# Designing a minibinder against a Flavobacterium DUF4468 domain-containing protein

Target sequence: MKTLILTLLFSLPVLAQQNFRAENGAIIWEKSFPAGSTDVAALLESQSAIKVDIAIDNQITGIAKELKIEGEGGTALMKNNCNFDFAVALEGDHYIVRVTNLKFLEKIGPLQMRTMVSSWEKYFMDNRKIRPTPITQGNLQYLDEFLSGVFSGTIITSSGAITAN

Starting binder: DKEYVVVVYNPNGKRLFYLRTPDKEIYKAFEKAAKEAGRILRESKGSQEEIEEEINRLFDRMILSFPRLRERMHWPQLRKLLRRLQ

Predicted structure:
Amino acid sequence: MKTLILTLLFSLPVLAQQNFRAENGAIIWEKSFPAGSTDVAALLESQSAIKVDIAIDNQITGIAKELKIEGEGGTALMKNNCNFDFAVALEGDHYIVRVTNLKFLEKIGPLQMRTMVSSWEKYFMDNRKIRPTPITQGNLQYLDEFLSGVFSGTIITSSGAITAN
Amino acid sequence: DKEYVVVVYNPNGKRLFYLRTPDKEIYKAFEKAAKEAGRILRESKGSQEEIEEEINRLFDRMILSFPRLRERMHWPQLRKLLRRLQ
Repeated sequence: MKTLILTLLFSLPVLAQQNFRAENGAIIWEKSFPAGSTDVAALLESQSAIKVDIAIDNQITGIAKELKIEGEGGTALMKNNCNFDFAVALEGDHYIVRVTNLKFLEKIGPLQMRTMVSSWEKYFMDNRKIRPTPITQGNLQYLDEFLSGVFSGTIITSSGAITAN
Repeated sequence: DKEYVVVVYNPNGKRLFYLRTPDKEIYKAFEKAAKEAGRILRESKGSQEEIEEEINRLFDRMILSFPRLRERMHWPQLRKLLRRLQ
């Protein structure tokens, strides 16, 4: 007689757009992560494109400089390196990450010899609001998956798989 | 581009503070604060938690005195810092 073992897998929906908001004409990405066994300071300090600026108590701030945006698919915009500011608040069983001032480092001109620095507000905002267009929402979902991978190494089960670490 | 680092450890090796900056004026100010933190670690008679909180208050005051550092703090964390200093 065969024993039936029913394993119920819960997949929590990741609502990428809920992690973005507009405040005072600027885009903010903010996401909470379970702390688990992750040493967030060590994770961030191990990456050459990530620079910690301040670490005190339960707070870390820093920058990403020339960080390669990675993931499956994505528009041409997602093929650029980026800079951004970040802050982390460690709160016991979870940590909260905020990313601001994300800028794309776009190669332009003949032979791609020039770099244009463009804020993500230029591409994703209109009239101080995040654009509701499918292209913008797709790009934001791609960035949410990428940033989530940078700050946690979370395996993404939706359309934008990201490998961290 | 030259960058400066200030690091404070307690005697058991725990890192209490880290700062990286290209700004020499900020570095000099925080180097002075790090020397005061060393004095607090040697001379204070409180619990480890009380001594670390005093060091946290010292560096919170320093961070708040430099707009470029203050602007980079996460807003909920900045509010927490301001309440701690009151």

All structures and binding effects described here were computed, not measured.

## The second strand

The first design changed the binder's F to I at position 17 and L to M at position 81. F17 had rested against target I56, while L81 had no lasting contact. Together, the swaps were expected to reduce affinity. I17 still reached I56 and M81 stayed free, but the binder shifted. The smaller I17 may have fitted less well, though neither swap was tested alone.

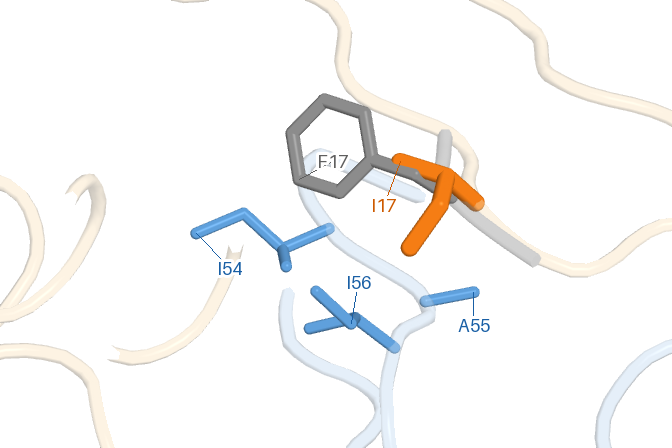
F to I at binder position 17 near target I54, A55 and I56, with the old side chain gray, the new one orange and target residues blue. Only one of the repeated predictions is pictured each time, with dashes for its possible hydrogen bonds; the text follows the consensus of the predictions, so the two can differ.

Next came L to R at position 19, where leucine had packed against target I54. Affinity was expected to fall sharply, and no reliable binding arrangement emerged. A charged group probably suited this hydrophobic contact poorly.

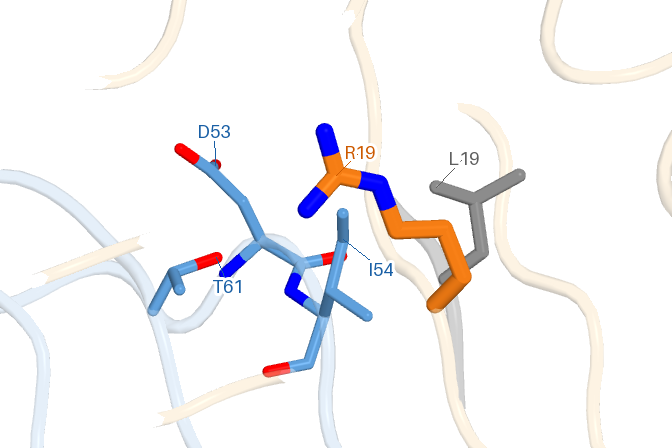
L to R at position 19, overlaid near target D53, I54 and T61.

R to K at position 20 altered a well-connected residue. R20 had touched target K51, hydrogen-bonded to the backbones of V52 and D53, and formed a salt bridge with D53. A large reduction in affinity was expected, and the binder's placement became uncertain. Lysine kept the charge but perhaps could not reproduce arginine's reach and multiple hydrogen bonds.

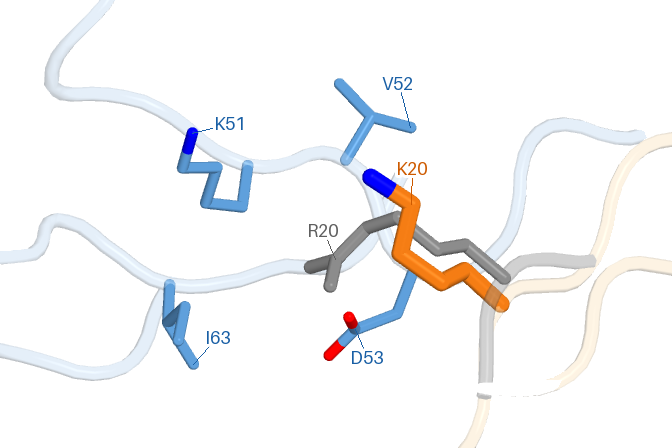
R to K at position 20, with target K51, V52, D53 and I63.

## Around target I54 and I56

The starting binder, still the incumbent, then received L to Y at position 69 and H to D at position 74, both in helix 3. L69 had leaned on target I54, and H74 had no regular partner. Expected affinity was essentially unchanged, so the incumbent stayed. Y69 retained the I54 contact and D74 found none, suggesting that a ring could substitute for leucine here.

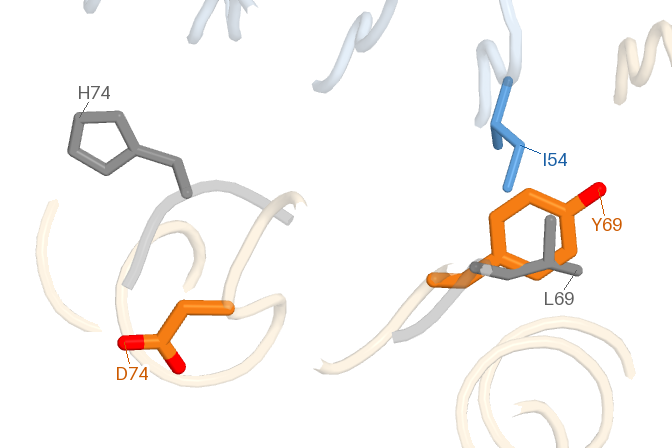
L to Y at position 69 and H to D at position 74, overlaid near target I54.

In helix 2, I to M at position 63 replaced a side chain lying against target I56. This was expected to reduce affinity greatly. The complex could not be modelled with confidence, possibly because flexible methionine supported the packing less well than branched isoleucine.

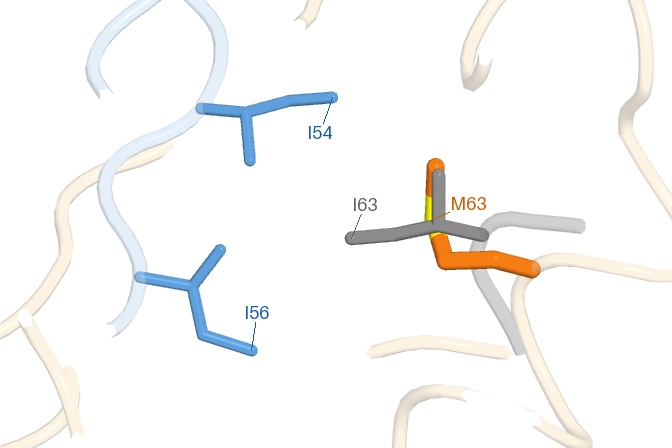
I to M at position 63, overlaid near target I54 and I56.

Another design tried R to S at position 20, removing the side chain that paired with target D53. Expected affinity dropped, though less than with lysine, and the placement was again doubtful. Both results pointed to a need for arginine itself, but left serine's milder penalty unexplained.

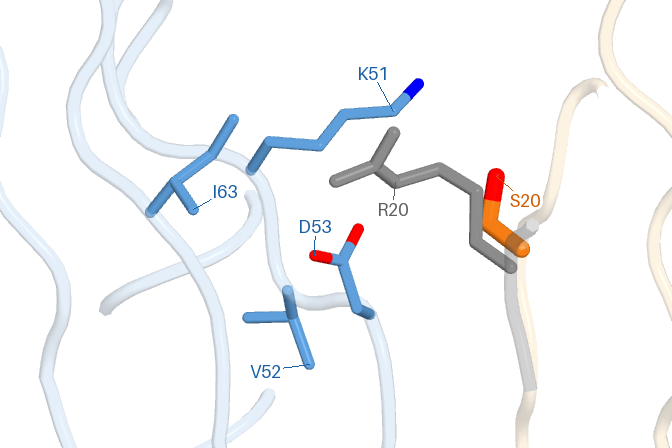
R to S at position 20, with target K51, V52, D53 and I63.

L to Q at position 69 was combined with Q to H at position 77. The old residues had packed on target I54 and grazed target Q59, respectively. The pair was expected to cut affinity severely and gave no dependable complex. A polar amide beside I54 was a plausible cause, although H77 could have contributed.

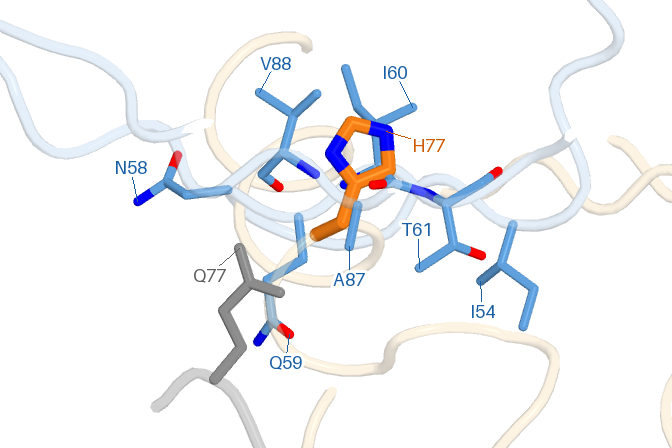
Q to H at position 77, overlaid near target Q59, T61 and A87.

F to W at position 59 enlarged a helix 2 ring that had contacted target I56. Much weaker binding was expected, with no clear docking position. The bulkier indole may have crowded the interface or the binder's own core.

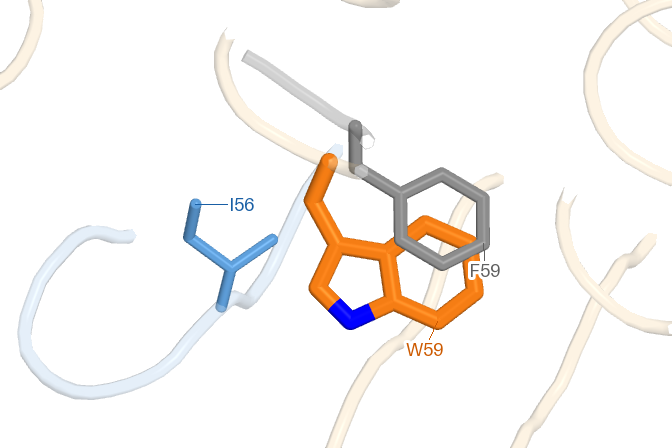
F to W at position 59, beside target I56.

## From target D57 to R98

The next design paired L to W at position 16 with W to K at position 75. L16, on strand 2, had only brushed target A55, I56 and D57, while W75, in helix 3, had lain against target R98. These swaps were expected to reduce affinity substantially. The model settled on no trustworthy arrangement. Lysine would have put a like charge near R98 in place of a broad ring, though W16 might also have interfered.

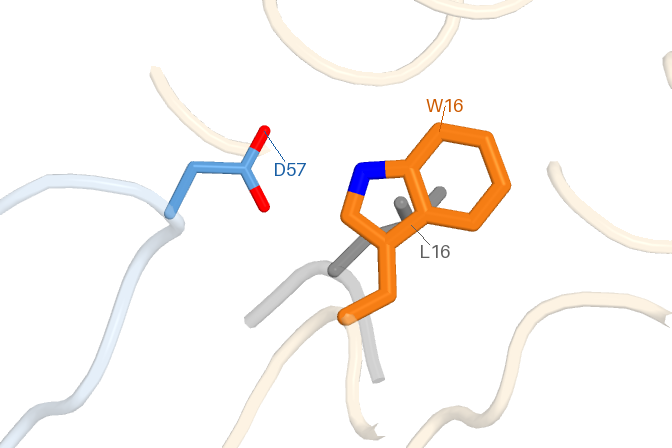
L to W at position 16, beside target D57.

N to Y at position 56, in helix 2, came with K to F at position 80, in helix 3. N56 had packed on target D57, which K80 had scarcely reached. The pair was expected to enhance affinity greatly, and this design became the incumbent. Y56 covered target I56 as well as D57, F80 met target Q59, and binder Q77 gained a contact with target T61. The rings probably buried more surface, but their separate contributions were unknown.

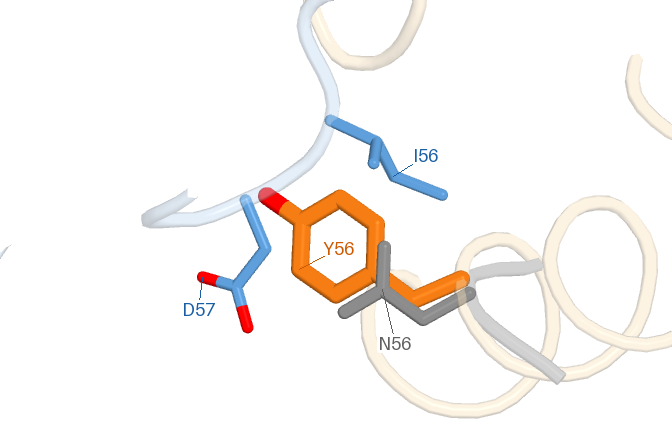
N to Y at position 56, with target I56 and D57.

With Y56 and F80 carried forward, a design added L to M at position 16 and L to I at position 69. The first leucine had skimmed target A55 through D57, and the second had packed on target I54. A steep loss of affinity was expected, and the binding arrangement was unresolved. Both swaps preserved hydrophobicity, so shape probably mattered at one or both sites.

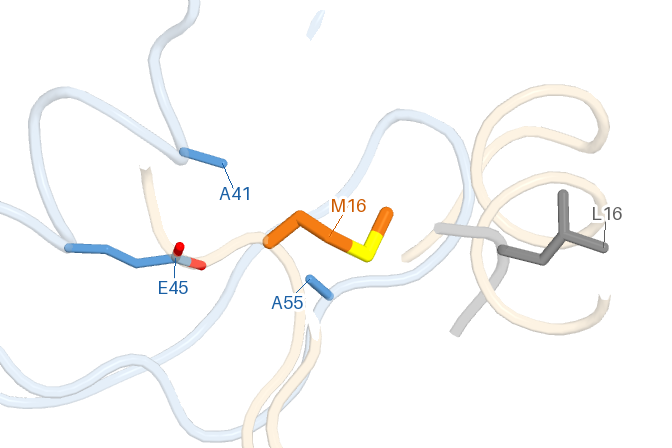
L to M at position 16, overlaid near target A41, E45 and A55.

P to L at position 76 changed a helix 3 residue that had touched target R98. The swap was expected to enhance affinity and was kept in the new incumbent. L76 packed against target Q59, A87 and A89. Binder M73 gained a contact with Q59 and W75 with A89, while binder Q77 lost target Q59 and T61. Leucine likely filled the space over the two small alanines, and removing proline may have steadied the helix.

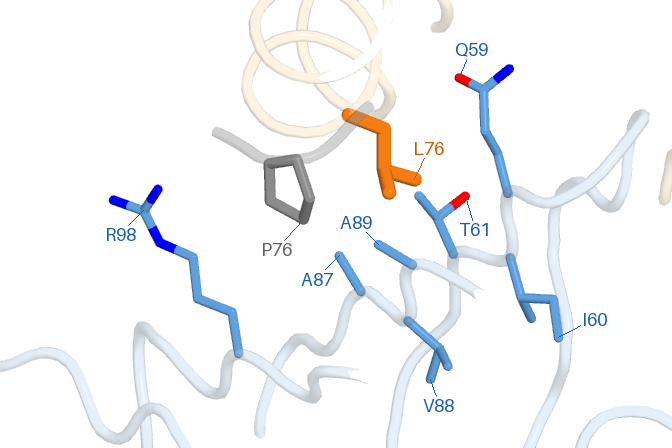
P to L at position 76, with target Q59, A87, A89 and R98.

## The strand edge and helix 3

Building on Y56, L76 and F80, the next design introduced L to F at position 16 and R to M at position 84. L16 had made only glancing contact with target A55 through D57, and R84 had no steady partner. Affinity was expected to decline markedly. F16 packed on target I56 and M84 remained unengaged, so the contacts did not explain the loss.

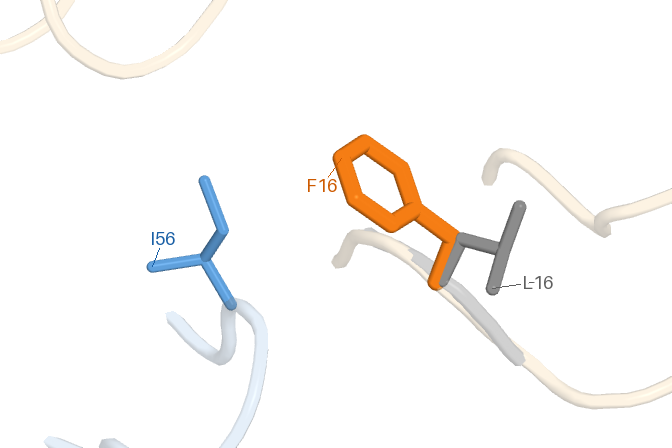
L to F at position 16, beside target I56.

E to K at position 31 accompanied M to F at position 73. E31, in helix 1, had no persistent target contact, whereas M73 had spanned target I54, Q59 and T61. The combination was expected to reduce affinity. K31 found no partner, F73 added target I56 to methionine's contacts, and binder I63 reached target I54. Either the charge reversal or the ring's fit could have been responsible.

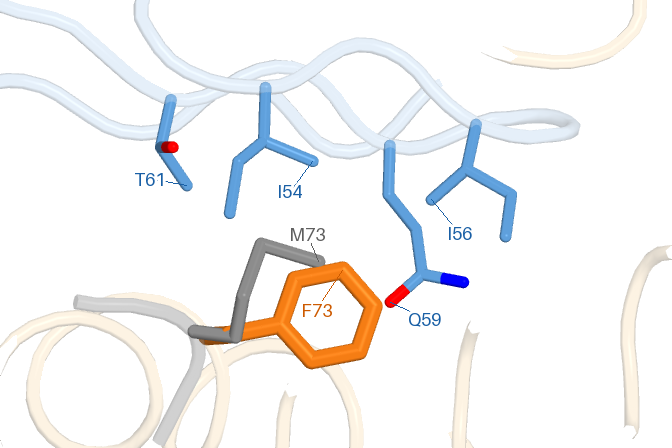
M to F at position 73, among target I54, I56, Q59 and T61.

L to R at position 69 was then joined by R to K at position 72. L69 had covered target I54, and R72 had formed a salt bridge with target D53. Far lower affinity was expected. The binder moved, R69 took over the bridge, and K72 merely grazed target D85. Binder I63 gained target I54, but M73 lost I54 and Q59, and W75 lost target A89. The relocated bridge apparently could not compensate for the disrupted packing.

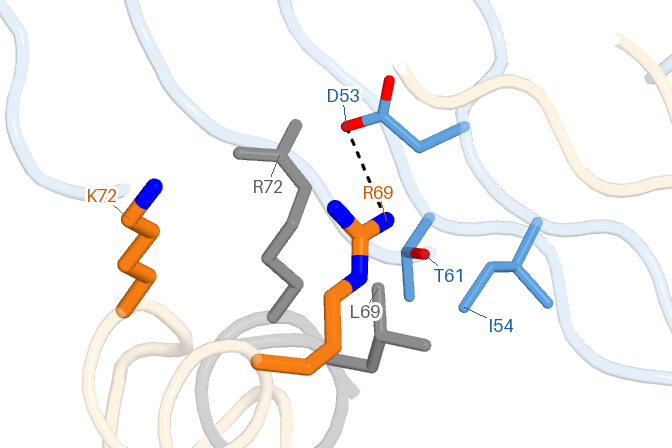
L to R at position 69 and R to K at position 72, overlaid near target D53, I54 and T61.

M to F at position 73 was also made alone, replacing the methionine against target I54, Q59 and T61. It too was expected to reduce affinity. Again F73 added target I56 and binder I63 met target I54. The ring was thus unfavorable without K31, perhaps because it fitted less comfortably than flexible methionine despite touching more residues.

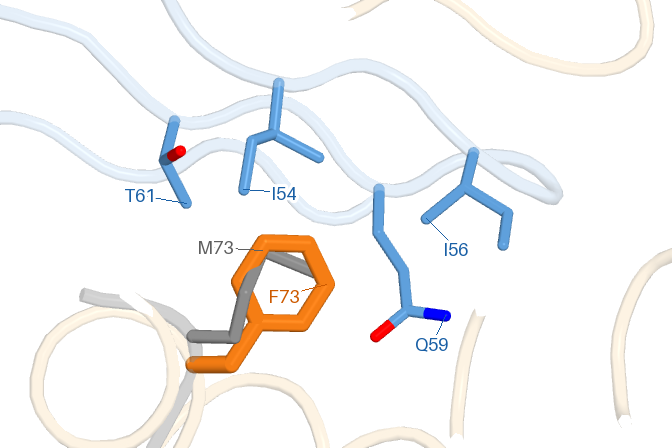
M to F at position 73, with target I54, I56, Q59 and T61.

## What the target wants

The best design carried N to Y at position 56, P to L at position 76 and K to F at position 80. It was expected to bind far more strongly than the starting binder, through a confidently modelled interface.

Final binder: DKEYVVVVYNPNGKRLFYLRTPDKEIYKAFEKAAKEAGRILRESKGSQEEIEEEIYRLFDRMILSFPRLRERMHWLQLRFLLRRLQ

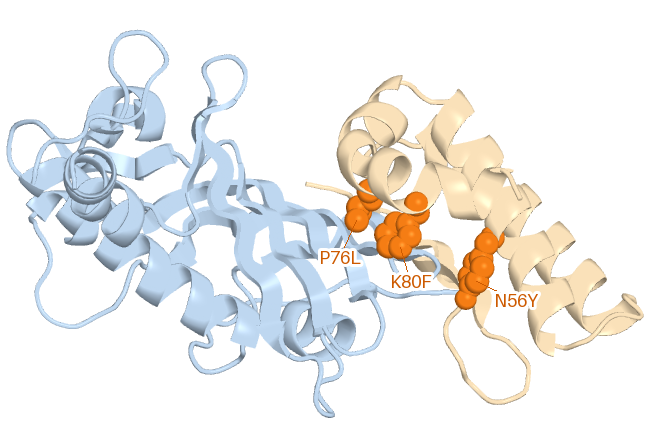
The final complex, with the target pale blue, the binder pale orange and side chains differing from the start as orange spheres.

The predictions favored keeping the binder's Y18 and R20 backbones paired with target A55 and D53, with arginine at position 20 for the D53 salt bridge. Binder R15, R72 and R79 supplied further bridges to target E45, D53 and E91.

Target I54 and I56 called for closely fitted, largely hydrophobic partners: binder F17, L19, L69 and M73, with F59 and I63 best left unchanged. Y56 and F80 were favored as a pair, although F80 was not among the final design's main contacts. Binder L76 and W75 covered target A87 and A89, with W75 extending to I96 and R98.

The predictions argued against charged or small polar groups facing target I54, lysine or serine at binder position 20, and extra bulk at binder positions 59 and 73. Replacing binder L16 or W75 also looked risky, though those swaps were only tested in pairs.